# Tuning a minibinder against SEC14-like protein 4

The target, from SEC14-like protein 4 of Rhipicephalinae ticks: MVGPDGDPQCRHKVNYGGRFEEPESCSLFDEKDARQQTIGRRERWELPINVVMPGALLIWRFQTNAGDVAFGLRMLSGRSLVPVQRLKACSQTPQEGSWQCDAPGTYVLEFDNTYSWLNGKTLAYVVNVLAPEEIS

The starting design, a 73-residue minibinder: MLKKLYNLILTVRDKKGKEYIHTIHYPESPENRKLEKKSKKELKEVGRKVLEIIHKGQEFEILDAELEWTLVN

The two are predicted to dock like this:
């Protein structure tokens, strides 16, 4: 049994309770409201979000079960807002981000695993849109 | 034509003591170009205002704020 006491993470306890203070890395997969999506090797998954009110705040949180994924944000029309970029730590810590939507439309979160020849990824995610009146 | 995309990268500690990263993206505009002139303390305050909305009433601490930008179409 690996037991909480017998592995390298226990030997690495120079960081006070770090080995037992990491519910965040497990918490998104354990969160009641988080959804999950498998993204196969060499695949891309897109999540369209319809935004009706200009000035809304688009908020996302996501985490992979293992390995990394590339993330970006674009308009459905194809215009890139956040260029796709690999996030090497996204399995270790939930990744959060936000975008203030100046225009209504369909915003597409892109999760790109096309660079990965051998490994699929499972993504836990939460996406919210806050109306402009909720922001001010 | 290329424009800047500002990424305000916040290192945050929640009420449970866990650290995480939150990145706020700002497209280039006259208002957002002002971010380039802000001190780290001021960038933390910009980030705090956004996180207070997102985390409504929850306690958190912003440990660091870094501003980056890239060129986008």
């Amino acid at each position: 049994m690996v037991g909480p006491d017998g592995d390298p993470q226990c030997r690495h306890k120079v960081n006070y309770g770090g080995r037992f203070e990491e519910p965040e890395s497990c918490s998104l997969f354990d969160e009641k409201d988080a959804r999950q999506q498998t993204i196969g090797r060499r695949e891309r998954w897109e999540l369209p979000i319809n935004v009706v009110m200009p000035g809304a705040l688009l908020i996302w949180r996501f985490q992979t079960n293992a390995g990394d994924v590339a993330f970006g944000l674009r308009m459905l029309s194809g215009r890139s807002l956040v260029p796709v970029q690999r996030l090497k730590a996204c399995s270790q810590t939930p990744q959060e981000g936000s975008w203030q939507c100046d225009a209504p439309g369909t915003y597409v979160l892109e999760f790109d695993n096309t660079y990965s020849w051998l490994n699929g990824k499972t993504l836990a995610y939460v996406v919210n849109v806050l109306a402009p009146e909720e922001i001010s | 034509m290329l424009k800047k995309l500002y990424n305000l990268i916040l290192t945050v500690r929640d009420k449970k003591g866990k650290e995480y990263i939150h990145t706020i993206h700002y497209p280039e505009s006259p208002e957002n170009r002002k971010l380039e002139k802000k001190s780290k303390k001021e960038l933390k305050e910009v980030g705090r205002k956004v996180l207070e909305i997102i985390h409504k009433g929850q306690e958190f601490e912003i440990l660091d704020a870094e501003l980056e930008w890239t060129l986008v179409n």

The binder's second strand pairs with a target strand around Ser98, while its second helix leans on the target's Leu57, Ile59, Leu130 and Ile135. All structures and binding outcomes here are computed, not measured.

Each variant changes binder residues in the reference, the best design so far, and is compared with it.

## 1. Tyrosine in place of His22

His22 hydrogen-bonds to the target's Glu96 and Ser98. With tyrosine here, the binder shows a loss in predicted affinity. The new ring packs along the same strand and keeps the Ser98 bond, but loses the Glu96 bond. Binder His25 also loses a backbone bond, so the larger ring may disturb strand pairing.

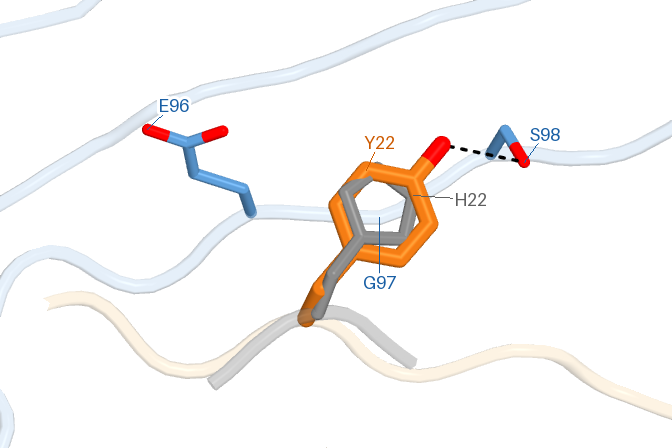
Tyrosine (orange) in place of His22 (gray), with target Glu96, Gly97 and Ser98 (blue). These views use one predicted model apiece and draw its polar contacts as dashes; a bond that most other predictions lack is treated as absent in the text.

## 2. Serine in place of Leu5, asparagine in place of His22

Leu5 rests on target Trp99, and His22 bridges target Glu96 and Ser98. Together, these changes severely impair predicted binding. No reliable bound arrangement emerges. Both smaller side chains may sacrifice useful packing, but their effects cannot be separated.

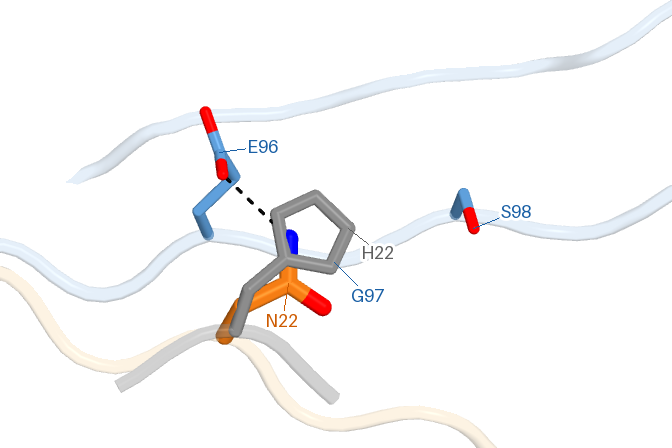
Asparagine in place of His22, with target Glu96, Gly97 and Ser98.

## 3. Tyrosine in place of Val50, alanine in place of Ile54

On the second helix, Val50 has no consistent partner, while Ile54 touches target Leu57 and Ile59. The pair leaves predicted binding about the same and is not kept. Tyr50 takes over the Leu57 contact and hydrogen-bonds to target Gln100, perhaps compensating for Ala54, which reaches only Ile59.

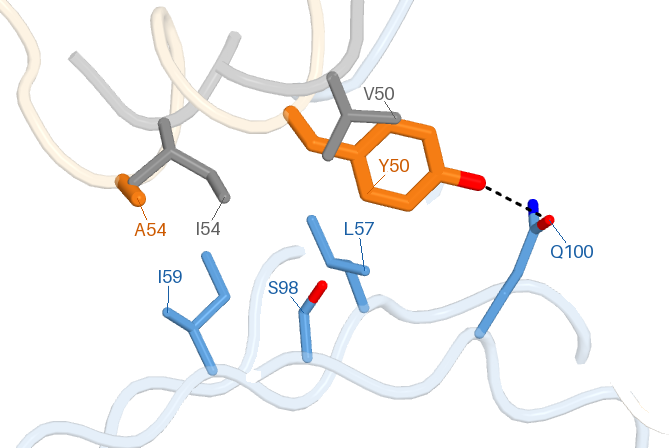
Tyrosine and alanine in place of Val50 and Ile54, with target Leu57, Ile59 and Gln100.

## 4. Phenylalanine in place of Ile54

Ile54 sits against the target's hydrophobic Leu57 and Ile59. Given phenylalanine, the binder is expected to bind less strongly. The ring meets target Ile59 and Arg61, leaving Leu57 as the binder shifts. It probably fits this patch less neatly than a branched side chain.

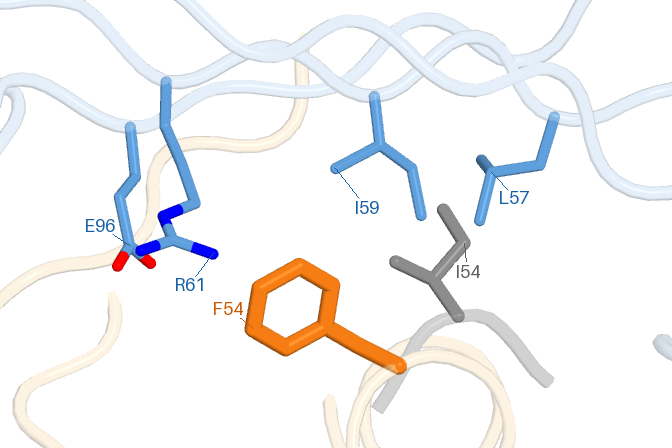
Phenylalanine in place of Ile54, with target Leu57, Ile59 and Arg61.

## 5. Arginine in place of Ile21, isoleucine in place of Pro27

Ile21 grazes target Glu96, and Pro27 lies against target Trp99. After both changes, predicted affinity falls. Arg21 hardly engages Glu96 despite its opposite charge, while Ile27 only brushes target Asp102. Losing the Trp99 contact is a plausible cause, though either change could contribute.

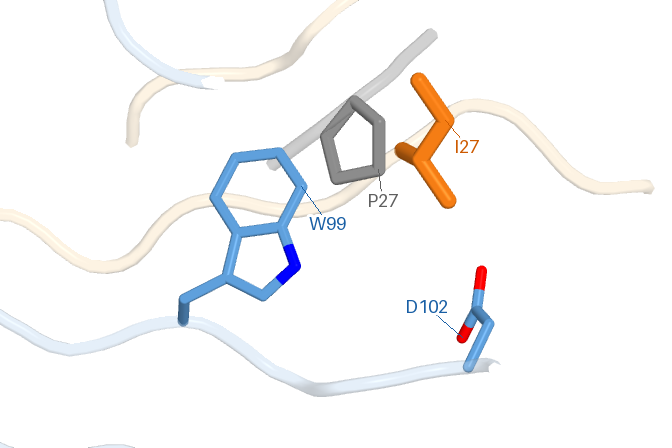
Isoleucine in place of Pro27, with target Trp99 and Asp102.

## 6. Phenylalanine in place of Lys18

Lys18, on the second strand, hydrogen-bonds to the backbone of target Glu21. Swapped in, phenylalanine boosts predicted binding, and this variant becomes the reference. The ring settles against target Lys13 and Cys26, suggesting that burying surface here is worth more than the old hydrogen bond.

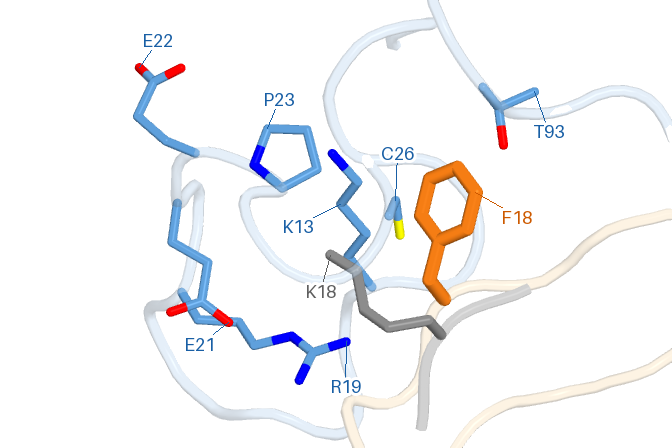
Phenylalanine in place of Lys18, with target Lys13, Glu21 and Cys26.

## 7. Leucine in place of Ile21

Ile21 makes only glancing contact with target Glu96. Leucine weakens predicted binding. The binder shifts, and its Leu21 and Thr23 gain backbone bonds to Glu96, so the contacts do not explain the loss. Isoleucine's beta-branched shape, which both leucine and arginine lack, may steady the strand.

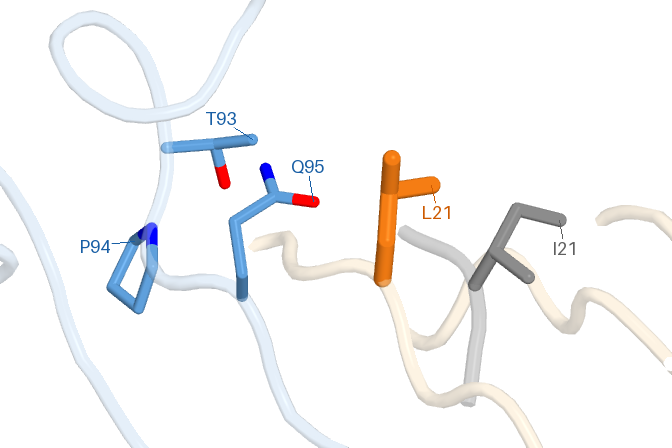
Leucine in place of Ile21, with target Thr93, Pro94 and Gln95.

## 8. Serine in place of His25

His25 nestles among target Trp60, Val82 and Trp99, its backbone paired with target Ser98 and Gln100. With serine, the binder is expected to bind far less strongly. It has no dependable placement on the target, probably because serine is too small to fill this largely aromatic site.

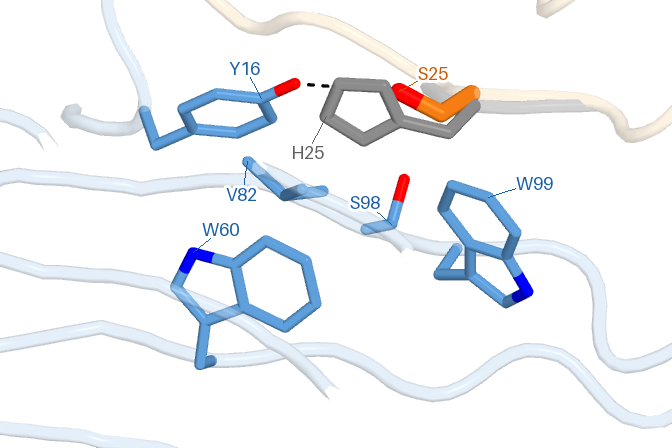
Serine in place of His25, with target Trp60, Val82 and Trp99.

## 9. Asparagine in place of Asp14, lysine in place of Gln58

Asp14, on the first strand, skims target Ser25 and Cys26, while the loop residue Gln58 has no regular partner. After these changes, predicted affinity rises, and both are carried forward.

The binder repositions, with Asn14 hydrogen-bonding to the backbone of target Pro23. Lys58 forms a salt bridge with target Glu21 and touches Glu22. Both changes make the binder less negative beside this acidic loop, which may outweigh the contacts lost at target Gln100.

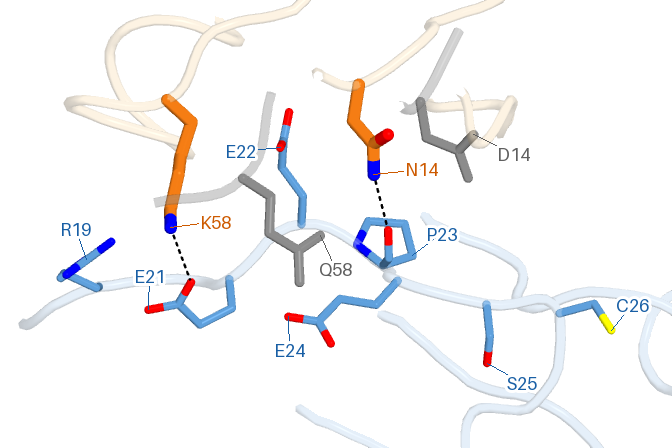
Asparagine and lysine in place of Asp14 and Gln58, with target Glu21, Glu22 and Pro23.

## 10. Alanine in place of both Phe18 and Val72

Phe18 now covers target Pro23, Ser25 and Cys26, and Val72, near the binder's end, touches target Pro83. The two alanines impair predicted binding. Ala72 still reaches Pro83, but Ala18 loses Cys26. Less buried surface at either position could be responsible.

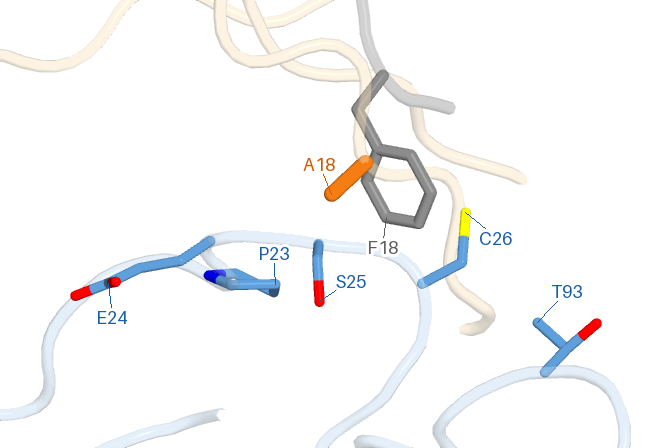
Alanine in place of Phe18, with target Pro23, Ser25 and Cys26.

## 11. Lysine in place of Ile53, proline in place of Thr70

Ile53, on the second helix, contacts target Ile135, while the loop residue Thr70 makes no lasting contact. The pair improves predicted binding and joins the reference.

Lys53 only brushes target Leu130 and Glu133, and Pro70 finds no partner, but binder Lys16 gains a salt bridge to target Glu24. That bridge, positive charge near Glu133 or a stiffer loop might each help.

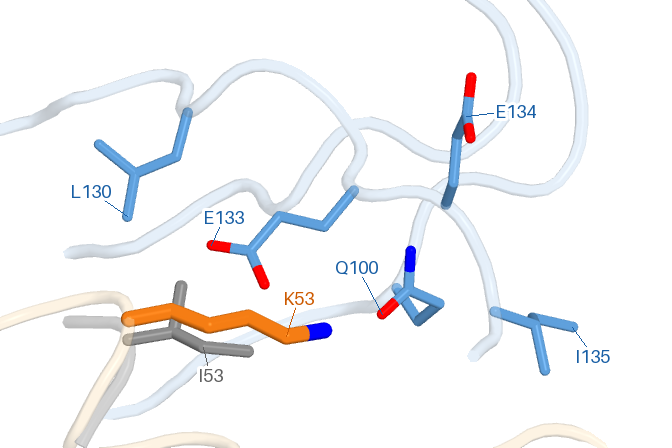
Lysine in place of Ile53, with target Leu130, Glu133 and Ile135.

## 12. Methionine in place of Leu5

Leu5, on the first strand, now touches target Val82 and Trp99. With methionine, the binder is predicted to bind much less strongly. Met5 keeps Val82 but loses Trp99. Hydrophobicity alone seems insufficient, and leucine's branched tip may be what lets it reach both.

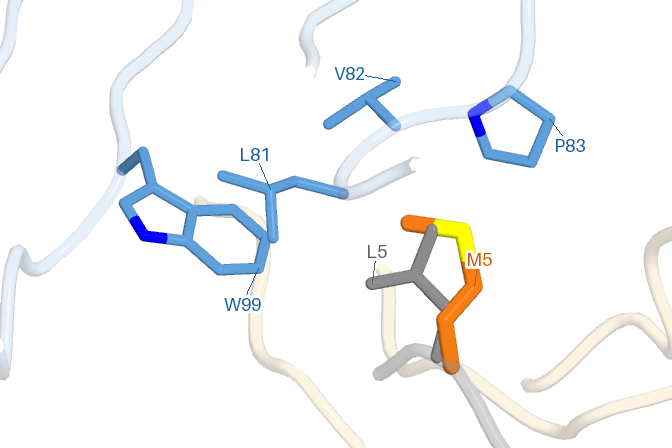
Methionine in place of Leu5, with target Val82 and Trp99.

## 13. Glutamine in place of Asn14, valine in place of Glu59

Asn14 bonds to the backbone of target Pro23, and Glu59 grazes target Glu22. After both changes, predicted affinity drops sharply. The new residues preserve those contacts, but binder Lys16 loses its salt bridge to target Glu24. A disturbed fit along the acidic loop may explain part of the drop.

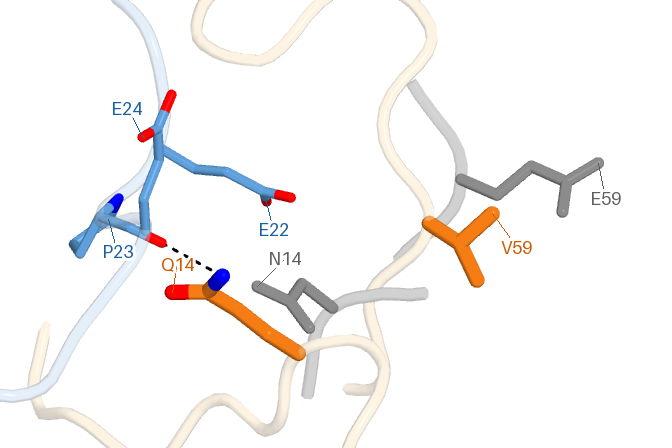
Glutamine and valine in place of Asn14 and Glu59, with target Glu22, Pro23 and Glu24.

## 14. Glutamine in place of Tyr20, asparagine in place of Ile54

Tyr20 lies against target Pro23 and Glu96, while Ile54 now meets target Phe20, Leu57, Ile59 and Leu130. Swapped in together, the changes greatly impair predicted binding. The binder moves, Gln20 hydrogen-bonds to target Thr93, and Asn54 retains only Ile59. The polar amides probably cannot replace the lost packing.

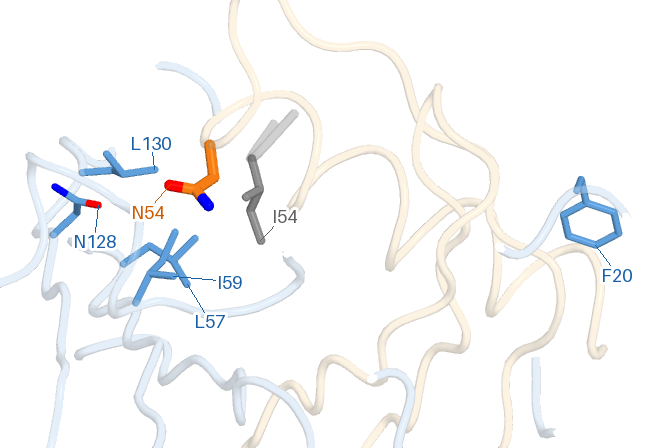
Asparagine in place of Ile54, with target Phe20, Leu57, Ile59 and Leu130.

## 15. Histidine in place of Thr23, leucine in place of Val72

Thr23 pairs its backbone with target Glu96 and Ser98, and Val72 rests on target Pro83. These changes substantially weaken predicted binding. Those contacts survive, and His23 adds a bond to target Gln95. The cost may lie farther away, where binder Lys16 and Phe18 lose target Glu24 and Pro23, respectively.

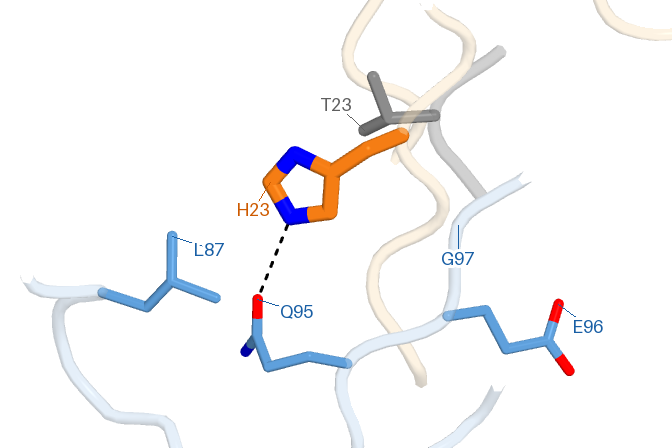
Histidine in place of Thr23, with target Gln95, Glu96 and Gly97.

## 16. Lysine in place of Val72

Val72 makes a nonpolar contact with target Pro83. Given lysine, the binder is expected to bind far less strongly. Lys72 finds no stable partner, likely because a long, charged side chain is poorly suited to covering a proline ring.

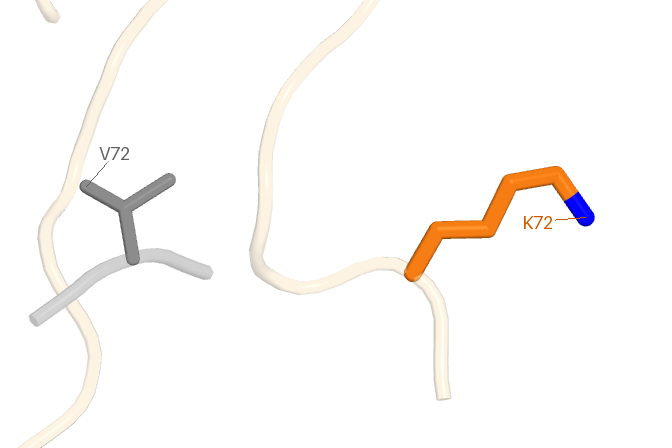
Lysine in place of Val72, with the old binder overlaid on the new pose and no target residue near enough to draw.

## 17. Aspartate in place of Tyr20, histidine in place of Phe60

Tyr20 spans target Pro23 and Glu96, while Phe60, on the third strand, skims target Glu22. After these changes, the binder shows a large loss in predicted affinity. Asp20 puts negative charge beside Glu96, His60 makes no consistent contact, and binder Asn14 and Lys16 lose their bonds to the acidic loop. Repulsion and lost packing probably both contribute.

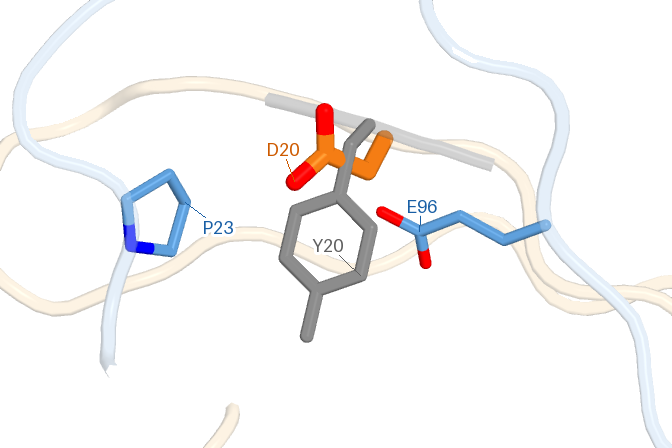
Aspartate in place of Tyr20, with target Pro23 and Glu96.

## The resulting design

Variant 11 is the best overall, carrying Asn14, Phe18, Lys53, Lys58 and Pro70. Its interface is modelled with confidence, and it is predicted to bind far better than the starting design.

Its sequence: MLKKLYNLILTVRNKKGFEYIHTIHYPESPENRKLEKKSKKELKEVGRKVLEKIHKGKEFEILDAELEWPLVN

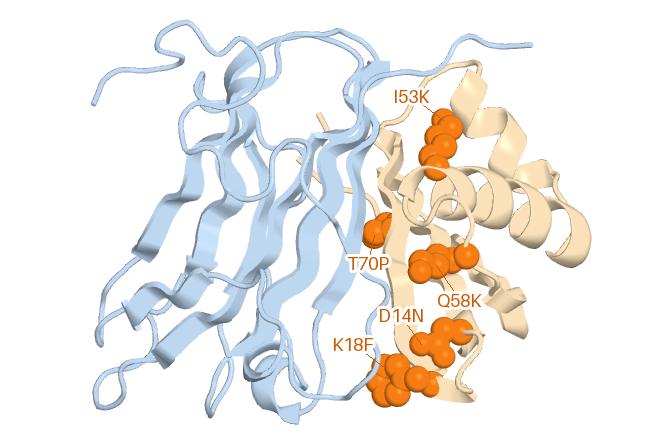
The final complex, with the target pale blue, the binder pale orange and the changed side chains as orange spheres.

## What this target wants

The predictions favor a binder strand paired with target Glu96 and Ser98 through Thr23 and His25, with His22 adding side-chain hydrogen bonds. Around target Trp99, they favor binder Leu5, His25 and probably Pro27. Shape matters: even methionine at position 5 or leucine in place of Ile21 is costly.

Branched, nonpolar side chains suit binder positions 54 and 72, with isoleucine on the target's Leu57 and Ile59 patch and valine on its Pro83. Along the target's acidic loop, the predictions favor the binder's aromatic Phe18 and Tyr20, together with neutral Asn14 and positive Lys16 and Lys58. Of the retained changes, only Phe18 is tested alone, and the others earn their place as pairs.

The predictions argue against enlarging binder His22 or Ile54, shrinking His25, or putting lysine at position 72, and probably against an acid facing target Glu96. Extra hydrogen bonds appear to count for little when they disturb the surrounding fit.